# Side-chain changes in a nanobody designed against a UPF0102 protein

The target was UPF0102 protein SAMN02910384_00277, from Pseudobutyrivibrio.

Target sequence: MNNRKQGNDFEGLAADYLKRQGYDIIQQNFYCKMGEIDIVAKDESFLVFVEVKYRRTKSKGSAVEAVNFNKMRKICRCADVWLMQHKSPSDVSVRFDVVAIEEGHLSHFKNAFEYIPIC

Starting nanobody, numbered sequentially along the chain: QVQLVESGGGLVQAGGSLRLSCAASGFTSGIVYMAWYRQAPGKQRELVAAISTFGVTYYADFVKGRFTISRGNAKNTVYLQMNSLSVEDTAVYYCATLKLPSATGLKAYWGQGTQVTVSS

The predicted pose of the binder on its target:
């Protein structure tokens, strides 16, 4: 089954927000065997990989703020593949952001986590 | 700084094979991928093949199964096995890498290139 559009609905909201903030949206919904990148964008000189979360209140704030370490690793591996396919070797600044959406309220966390190299 | 050393270029007859090698040395942690690019006289530099540090490969469409990129055991070394070479493959072949340090940006490193000449 093709992706339903539930995630795409929230990813569309995130992309629209980022466009209003002056970002260039390069690609949405990049998939590879290692995982997925919800949005690839450019913010001034930064190449930005964005994870979009739809949040439901499950507990106090602590469980909500964690992008789980395994998810961060998968994002980084999928970013590696994206870079290999789309970015020839040149110097560029890179950033990993999270956009969290909770009942129409949007929070944008710039530089939400650092790149995790493969060990 | 990362240093890239290429070898294996030379003159070969059409239909023949060559194996290029590239070794990365220096501060190599954070390498995202290593790749081979090529540039023929008067043409733009173009991707030939790339390989990530975890073994995922990518090939330009013109390769059409003739070339294979691979990693060396335990080392930051990549190889390009080139089979069924034709005159159109004549170019300088460059090893390149894209490296992401722990906190800054992507850095690109390029080797000096090795000449591949295919004669008919």
């Amino acid at each position: 089954m093709n992706n339903r559009k539930q995630g795409n609905d929230f990813e569309g909201l995130a992309a629209d927000y980022l466009k209003r903030q002056g970002y260039d949206i390069i690609q949405q919904n990049f998939y590879c065997k290692m995982g997925e990148i919800d949005i690839v964008a450019k913010d001034e000189s930064f190449l930005v990989f964005v994870e979009v979360k739809y949040r439901r209140t499950k507990s106090k704030g602590s469980a909500v703020e964690a992008v789980n370490f395994n998810k961060m690793r998968k994002i980084c591996r999928c970013a590696d593949v994206w870079l290999m396919q789309h970015k020839s070797p040149s110097d560029v600044s890179v950033r990993f952001d999270v956009v969290a959406i909770e009942e129409g309220h949007l929070s944008h966390f710039k530089n939400a986590f650092e790149y995790i190299p493969i060990c | 700084q990362v240093q890239l050393v290429e070898s294996g270029g030379g003159l070969v007859q059409a239909g023949g094979s060559l194996r290029l090698s590239c070794a990365a040395s220096g501060f190599t942690s954070g390498i995202v991928y290593m790749a081979w690019y090529r540039q023929a006289p008067g043409k733009q530099r173009e991707l030939v093949a790339a390989i990530s540090t975890f073994g995922v490969t990518y090939y330009a469409d013109f390769v059409k199964g003739r070339f294979t990129i691979s990693r060396g055991n335990a080392k930051n070394t990549v190889y390009l096995q080139m089979n069924s070479l034709s005159v159109e493959d004549t170019a300088v072949y460059y090893c390149a890498t894209l490296k992401l340090p722990s906190a800054t940006g992507l850095k690109a490193y390029w080797g000096q290139g090795t000449q591949v000449t295919v004669s008919s």

All structures and binding effects described here were computed rather than measured.

## 1. Tyr58 to Asn

The first step changed the binder's Tyr58 to Asn, in CDR2, and the predicted verdict was strongly detrimental. The tyrosine had rested against Met84 and Gln85 on a target helix. Asparagine offered a shorter, more polar side chain, and the variant could not be placed reliably on the target. Lost packing may have mattered in this sequence, but there were no new contacts to confirm it. The starting design remained the parent sequence, the best so far and the basis for the next change.

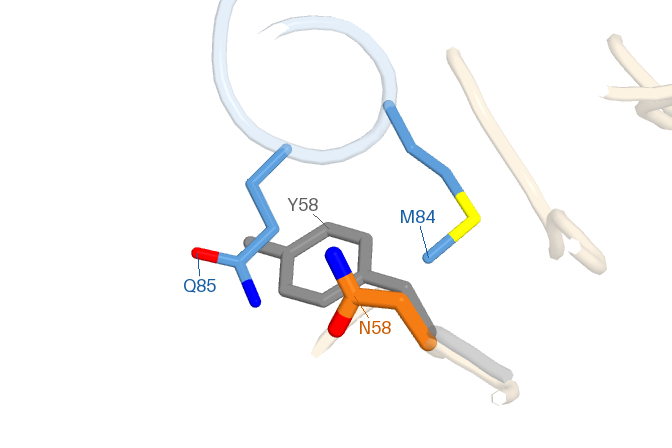
Tyr58 to Asn laid onto the parent's pose, with the old side chain in gray, the new one in orange, and target Met84 and Gln85 in blue. The close-ups each come from a single predicted structure, whose polar contacts are dashed; the text follows the consensus of the predictions, so the two can differ.

## 2. Leu98 to Asn

As a result of changing Leu98 to Asn in CDR3, much of the predicted affinity was lost. The leucine had made a hydrophobic contact with target Leu83, whereas the variant had no dependable binding position. Asparagine is close to leucine in size, but its amide is costly to bury without hydrogen-bond partners, which may have made it a poor fit. Leu98 was kept.

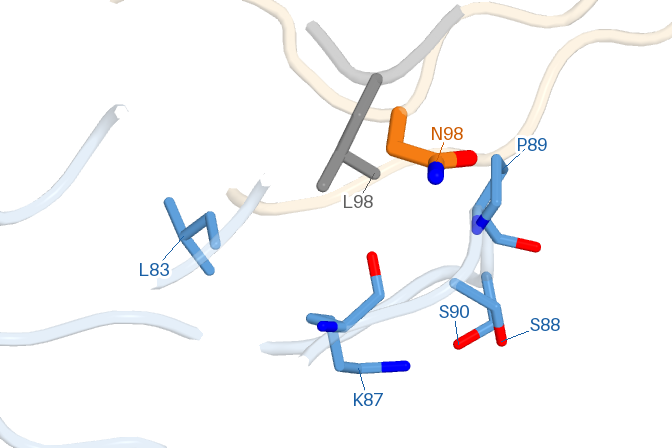
Leu98 to Asn laid onto the parent's pose, with target Leu83, Lys87, Ser88, Pro89 and Ser90.

## 3. Leu100 to Phe

Leu100 to Phe, also in CDR3, was predicted to be an improvement. The leucine had lain against Val94, on a target strand, and Tyr115, in a target loop. Phenylalanine kept both partners, so the gain probably came from a broader, flatter side chain covering the same nonpolar patch more fully. This variant became the parent sequence.

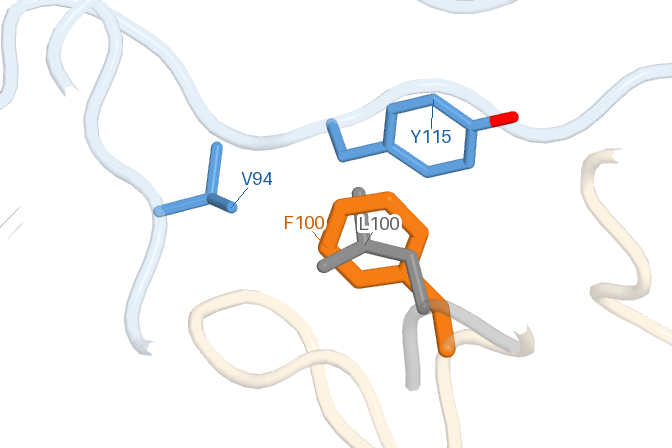
Leu100 to Phe, with target Val94 and Tyr115.

## 4. Ser52 to Phe

With Ser52 changed to Phe in CDR2, the modelled binder appeared to bind far less tightly. The serine had only grazed target Met84. The new ring reached Asp80, Val81 and Met84 on the target helix, and binder Tyr58 picked up a contact with Val81 too.

Elsewhere, however, binder Phe54 lost target Val81, and binder Tyr33 lost both its contact with target Leu83 and its hydrogen bond to the backbone of target Lys87. The bulky ring seemed to have made its own contacts at its neighbours' expense. It was not carried forward.

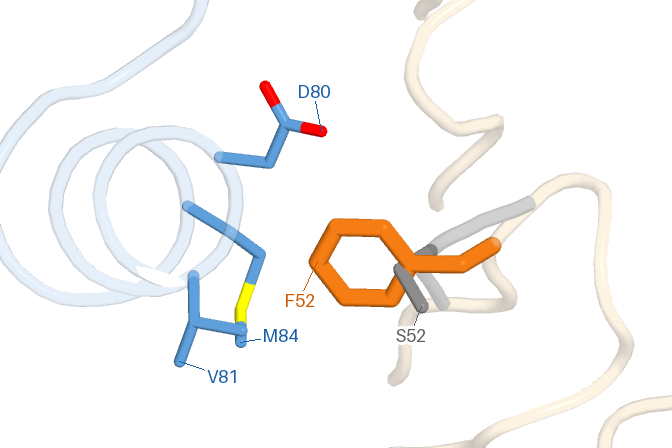
Ser52 to Phe, with target Asp80, Val81 and Met84.

## 5. Lys107 to Ile

For Lys107 to Ile in CDR3, the computed verdict was highly detrimental. The lysine had formed a salt bridge with target Asp91, while the uncharged isoleucine found no lasting partner. The binder shifted: its framework Tyr37 gained a hydrogen bond to the backbone of target Met84, but its Tyr33 came away from target Leu83, Lys87 and Pro89. The charge pair may therefore have helped to orient the whole binder. Lys107 stayed.

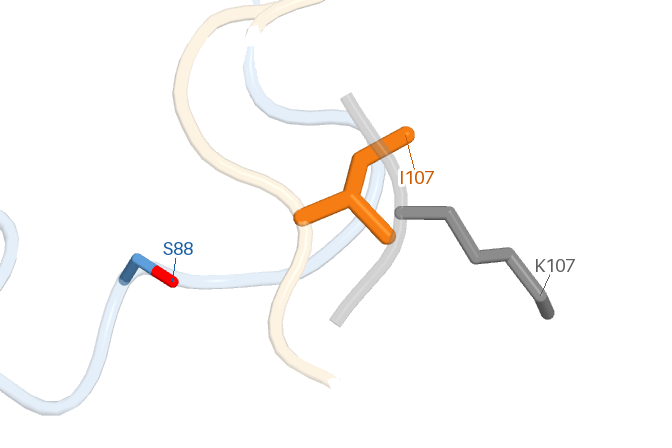
Lys107 to Ile, with the parent binder laid onto the new pose and target Ser88 drawn.

## 6. Ala108 to Trp

Changing Ala108 to Trp in CDR3 resulted in a large loss of predicted affinity. The alanine had sat against Pro89 and Ser90 in a target loop, with its backbone hydrogen-bonded to target Asp91. No convincing complex emerged for the variant. A backbone hydrogen bond requires a close approach, which probably left no room for an indole ring. The parent sequence was unchanged.

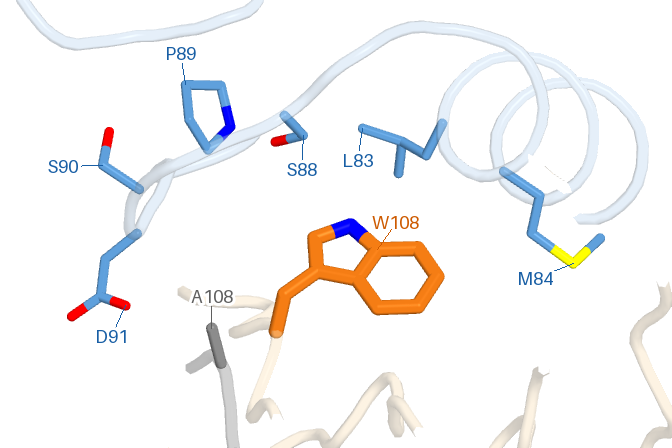
Ala108 to Trp, with target Leu83, Met84, Ser88, Pro89, Ser90 and Asp91.

## 7. Tyr33 to Leu

Tyr33 to Leu, in CDR1, was predicted to be a major setback. The tyrosine had done two jobs, nestling among target Leu83, Met84 and Pro89 while hydrogen-bonding to the backbone of target Lys87. With leucine, the binder's placement became uncertain. Hydrophobic character alone was apparently not enough without the ring's shape and the hydroxyl at its tip. Tyr33 was retained.

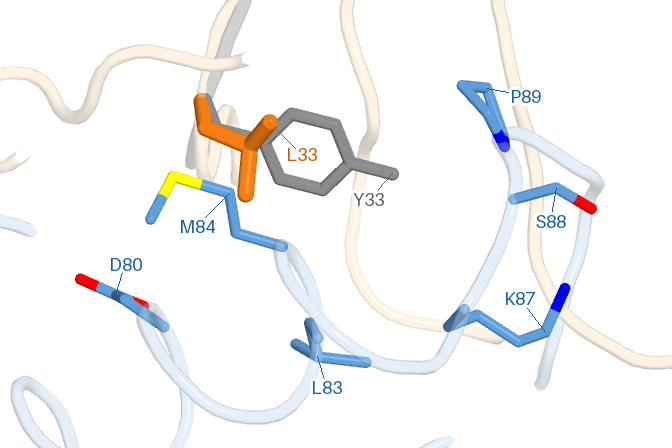
Tyr33 to Leu laid onto the parent's pose, with target Asp80, Leu83, Met84, Lys87, Ser88 and Pro89.

## 8. Phe100 to Leu and Thr104 to Phe

With Phe100 to Leu and Thr104 to Phe together in CDR3, the binder was expected to bind much less tightly. The restored leucine touched target Tyr115 but no longer Val94. Binder Thr104 had only brushed target Val94 and Asn111. Its replacement lay against target Asn111 and Glu114 and made a backbone-to-backbone hydrogen bond with Val94.

Step 3 suggested that giving up Phe100 accounted for some of the loss, but the effect of Phe104 was not isolated. Neither change was kept.

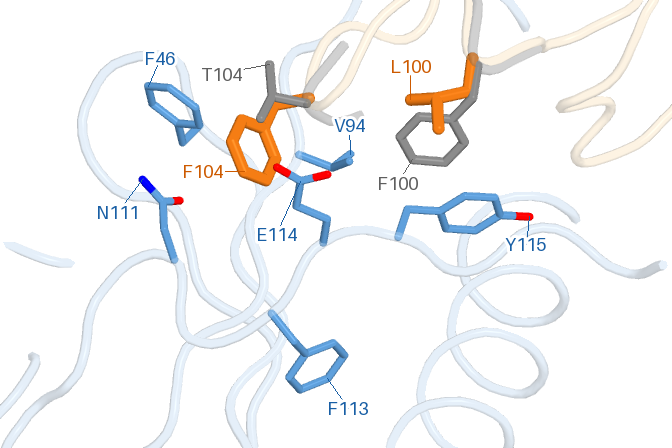
Thr104 to Phe and Phe100 to Leu, with target Phe46, Val94, Asn111, Phe113, Glu114 and Tyr115.

## 9. Tyr33 to Lys and Val56 to Ile

This step paired Tyr33 to Lys in CDR1 with Val56 to Ile in CDR2, and the predicted verdict was severely detrimental. Both original residues had touched target Met84, and the variant gave no trustworthy arrangement to compare. Isoleucine added just one carbon, whereas lysine put a flexible, charged chain where a ring had met nonpolar partners. Given step 7, losing the tyrosine was the likelier cause, though the two effects could not be separated. Both changes were dropped.

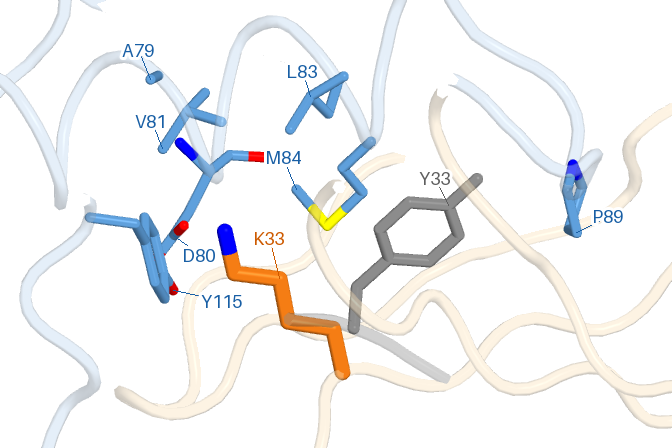
Tyr33 to Lys laid onto the parent's pose, with target residues including Asp80, Leu83, Met84 and Pro89.

## 10. Tyr33 to Val

As a result of changing Tyr33 to Val, computed affinity fell sharply. The binder again lacked a well-defined position. Valine was probably too short to span target Leu83, Met84 and Pro89, and its side chain could not hydrogen-bond to the Lys87 backbone. Like leucine and lysine, it lacked tyrosine's pairing of a rigid ring with a polar tip. The parent sequence stood.

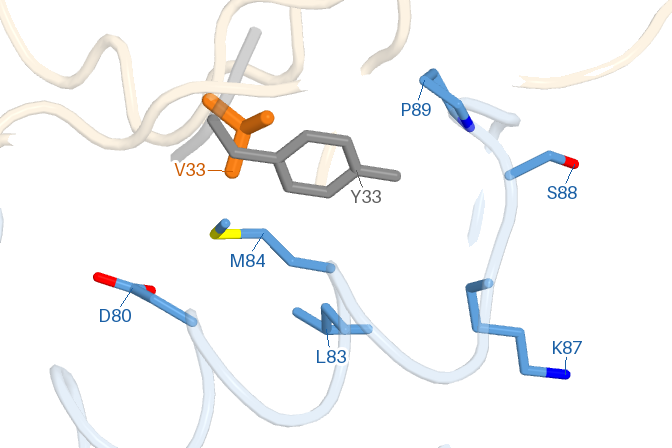
Tyr33 to Val, with target Asp80, Leu83, Met84, Lys87, Ser88 and Pro89.

## 11. Val56 to Trp and Leu98 to Tyr

Val56 to Trp in CDR2, combined with Leu98 to Tyr in CDR3, was a large predicted setback. In the parent, Val56 had touched target Met84, and Leu98 by then lay against target Pro89. The variant could not be positioned with any certainty. Both changes replaced a compact aliphatic group with a large aromatic one, so crowding was plausible at either site or both. Neither was carried forward.

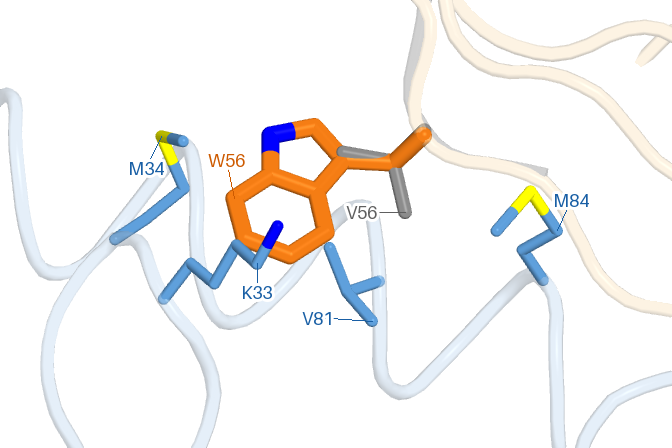
Val56 to Trp laid onto the parent's pose, with target Lys33, Met34, Val81 and Met84.

## 12. Val32 to Gln

With Val32 changed to Gln in CDR1, the binder was predicted to hold the target far less tightly. The valine had fitted against Asp80 and Leu83 on the target helix, and no reliable complex was obtained without it. A longer, polar side chain may have been hard to accommodate so close to the helix and to binder Tyr33. Val32 remained.

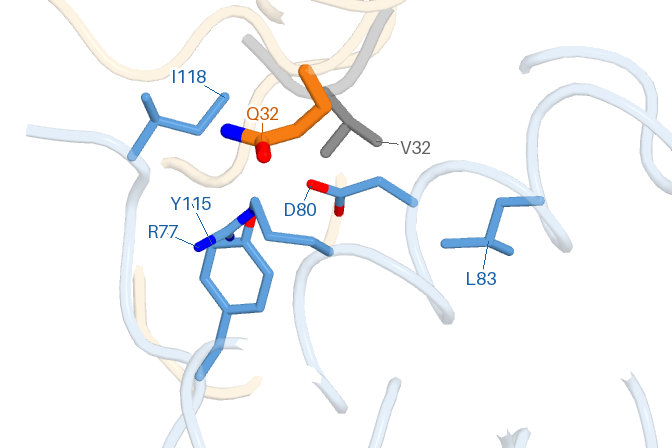
Val32 to Gln, with target Arg77, Asp80, Leu83, Tyr115 and Ile118.

## 13. Tyr58 to Asn

Tyr58 to Asn was made in the parent carrying Phe100, and the computed verdict was beneficial. In this parent the tyrosine had touched only target Gln85, and the asparagine settled against Met84 instead. The variant became the new parent sequence.

The same change had fared very badly in step 1, although the two parents differed only at position 100. Perhaps a firmer CDR3 contact held the binder in place while CDR2 adjusted, but the local contacts did not explain the reversal. The effect of a change depended on the sequence around it.

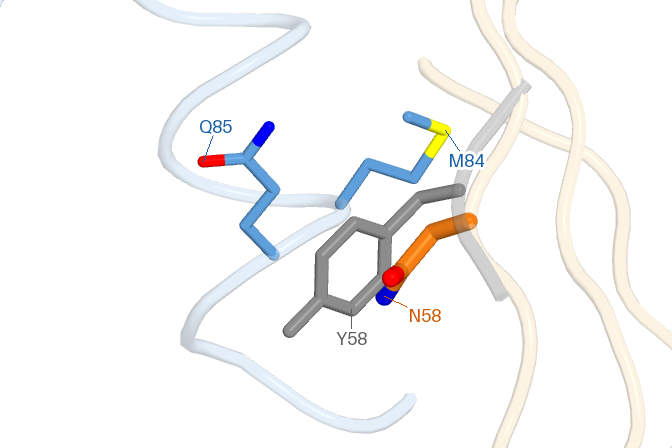
Tyr58 to Asn, with target Met84 and Gln85.

## 14. Ser52 to Phe

Changing Ser52 to Phe, now alongside Asn58, resulted in a steep loss of predicted affinity. A marginal contact with target Met84 again gave way to packing against Asp80, Val81 and Met84. Binder Tyr33 again lost target Leu83 and its hydrogen bond to Lys87, and this time binder Val32 lost Leu83 as well. The ring seemed to pry CDR1 off the target even with a smaller residue at position 58. The change was discarded.

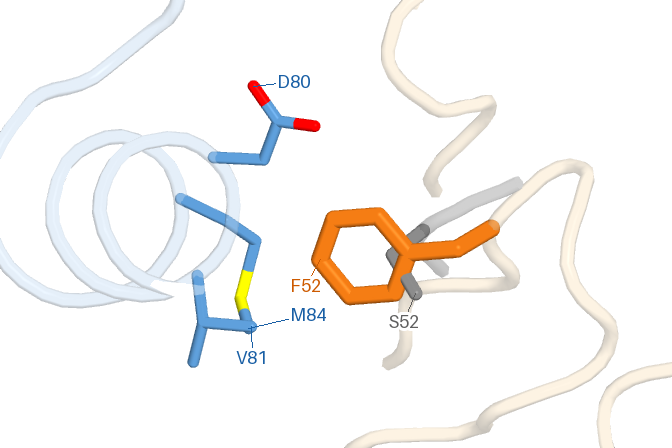
Ser52 to Phe, beside target Asp80, Val81 and Met84.

## 15. Ser29 to Arg and Ser52 to Thr

Ser29 to Arg in CDR1, together with Ser52 to Thr in CDR2, was a predicted improvement. Binder Ser29 had scarcely reached target Pro117, but the longer arginine lay against it and hydrogen-bonded to the backbone of target Cys119. At binder position 52, threonine turned a glancing contact with target Met84 into packing against both Val81 and Met84.

One added methyl group plausibly filled a space too small for phenylalanine. Neither change was tried alone, however, so the credit belonged to the pair. Both entered the parent sequence.

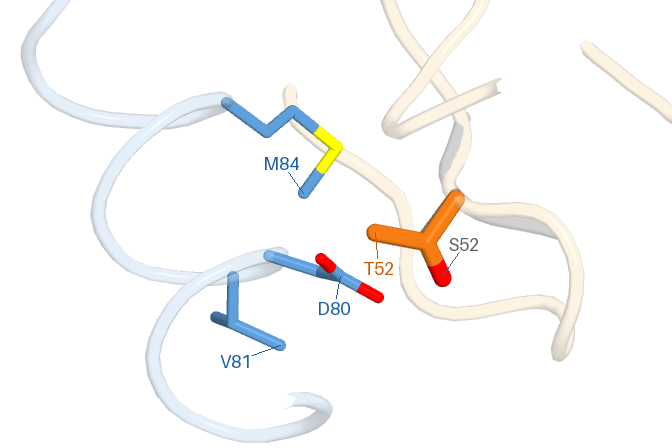
Ser52 to Thr, with target Asp80, Val81 and Met84.

## 16. Phe54 to Tyr

With Phe54 changed to Tyr in CDR2, the modelled binder appeared to bind much less tightly. The phenylalanine had been surrounded by target Met34, Arg77, Asp80, Val81 and Ile118. Tyrosine kept all but Val81 and added hydrogen bonds to Asp80 and the backbone of Arg77. Binder Thr52 also lost its contact with target Val81.

A hydroxyl gives up bonds to water when it is buried, so the new hydrogen bonds may have gained too little to offset the disturbed packing. Phe54 was kept.

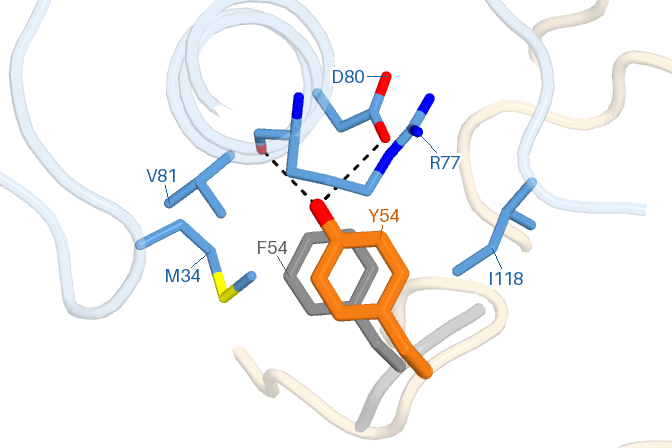
Phe54 to Tyr, with target Met34, Arg77, Asp80, Val81 and Ile118.

## 17. Ala108 to Glu

For Ala108 to Glu, the predicted verdict was strongly detrimental. The alanine's contacts with target Pro89, Ser90 and Asp91 disappeared, and the glutamate made no stable ones. The binder moved, and its Tyr33 lost target Leu83, Lys87 and Pro89. As with tryptophan, the side chain was probably too large, and repulsion from target Asp91 may have added to the cost. The change was not kept.

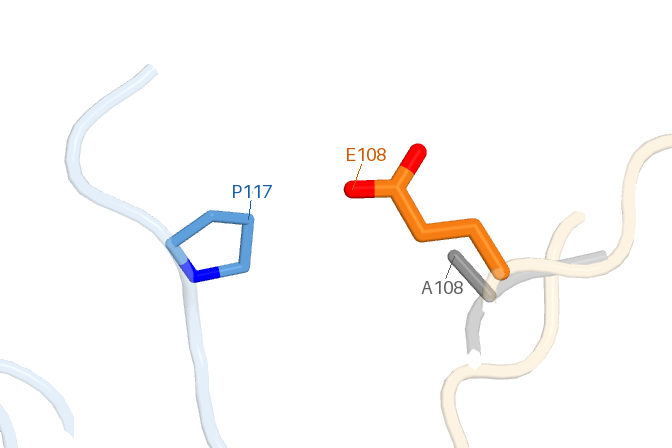
Ala108 to Glu, with the parent binder laid onto the new pose and target Pro117 drawn.

## The resulting design

The best design was the one from step 15, carrying Ser29 to Arg, Ser52 to Thr, Tyr58 to Asn and Leu100 to Phe. It ranked far above the starting sequence in the predictions, and its interface was modelled with confidence.

Final sequence: QVQLVESGGGLVQAGGSLRLSCAASGFTRGIVYMAWYRQAPGKQRELVAAITTFGVTNYADFVKGRFTISRGNAKNTVYLQMNSLSVEDTAVYYCATLKFPSATGLKAYWGQGTQVTVSS

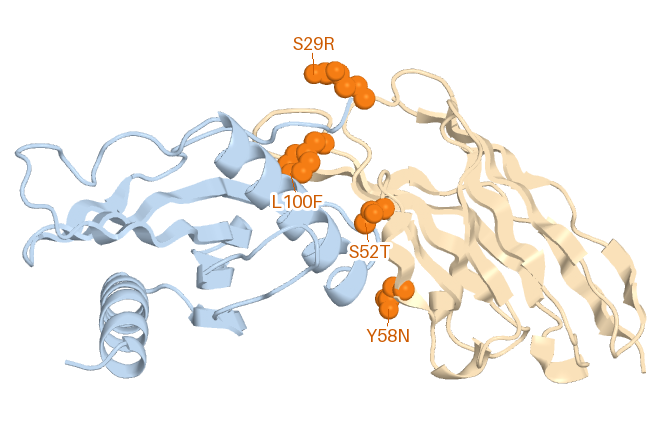
The whole final complex, with the target in pale blue, the binder in pale orange, and side chains that differ from the start as orange spheres.

## What this target wants from a binder

Along the target helix from Arg77 to Gln85, the predictions favored close, mostly nonpolar packing around two binder rings. Tyr33 linked the helix to the following loop and hydrogen-bonded to its backbone, while Phe54 did better without a hydroxyl. Compact side chains suited the binder positions around them: Val32, Thr52 and Val56. Asn58 was favored only with Phe100 present, and Arg29, which reached the target's C-terminal end, was favored jointly with Thr52.

In CDR3, the predictions favored a small Ala108 against target Pro89 and Ser90, a medium-sized hydrophobic Leu98, and an aromatic Phe100 over target Val94 and Tyr115. Lysine was preferred to isoleucine at binder position 107, although its salt bridge was not among the final contacts. In the final model, binder Thr104 and Leu106 also made backbone hydrogen bonds with target Val94 and Val92, respectively.

The predictions argued against replacing the binder's Tyr33, putting large side chains at positions 52 or 108, and adding polar groups at positions 32, 54 or 98. They also disfavored variants that gained new contacts while loosening the hold of Tyr33 or Phe54.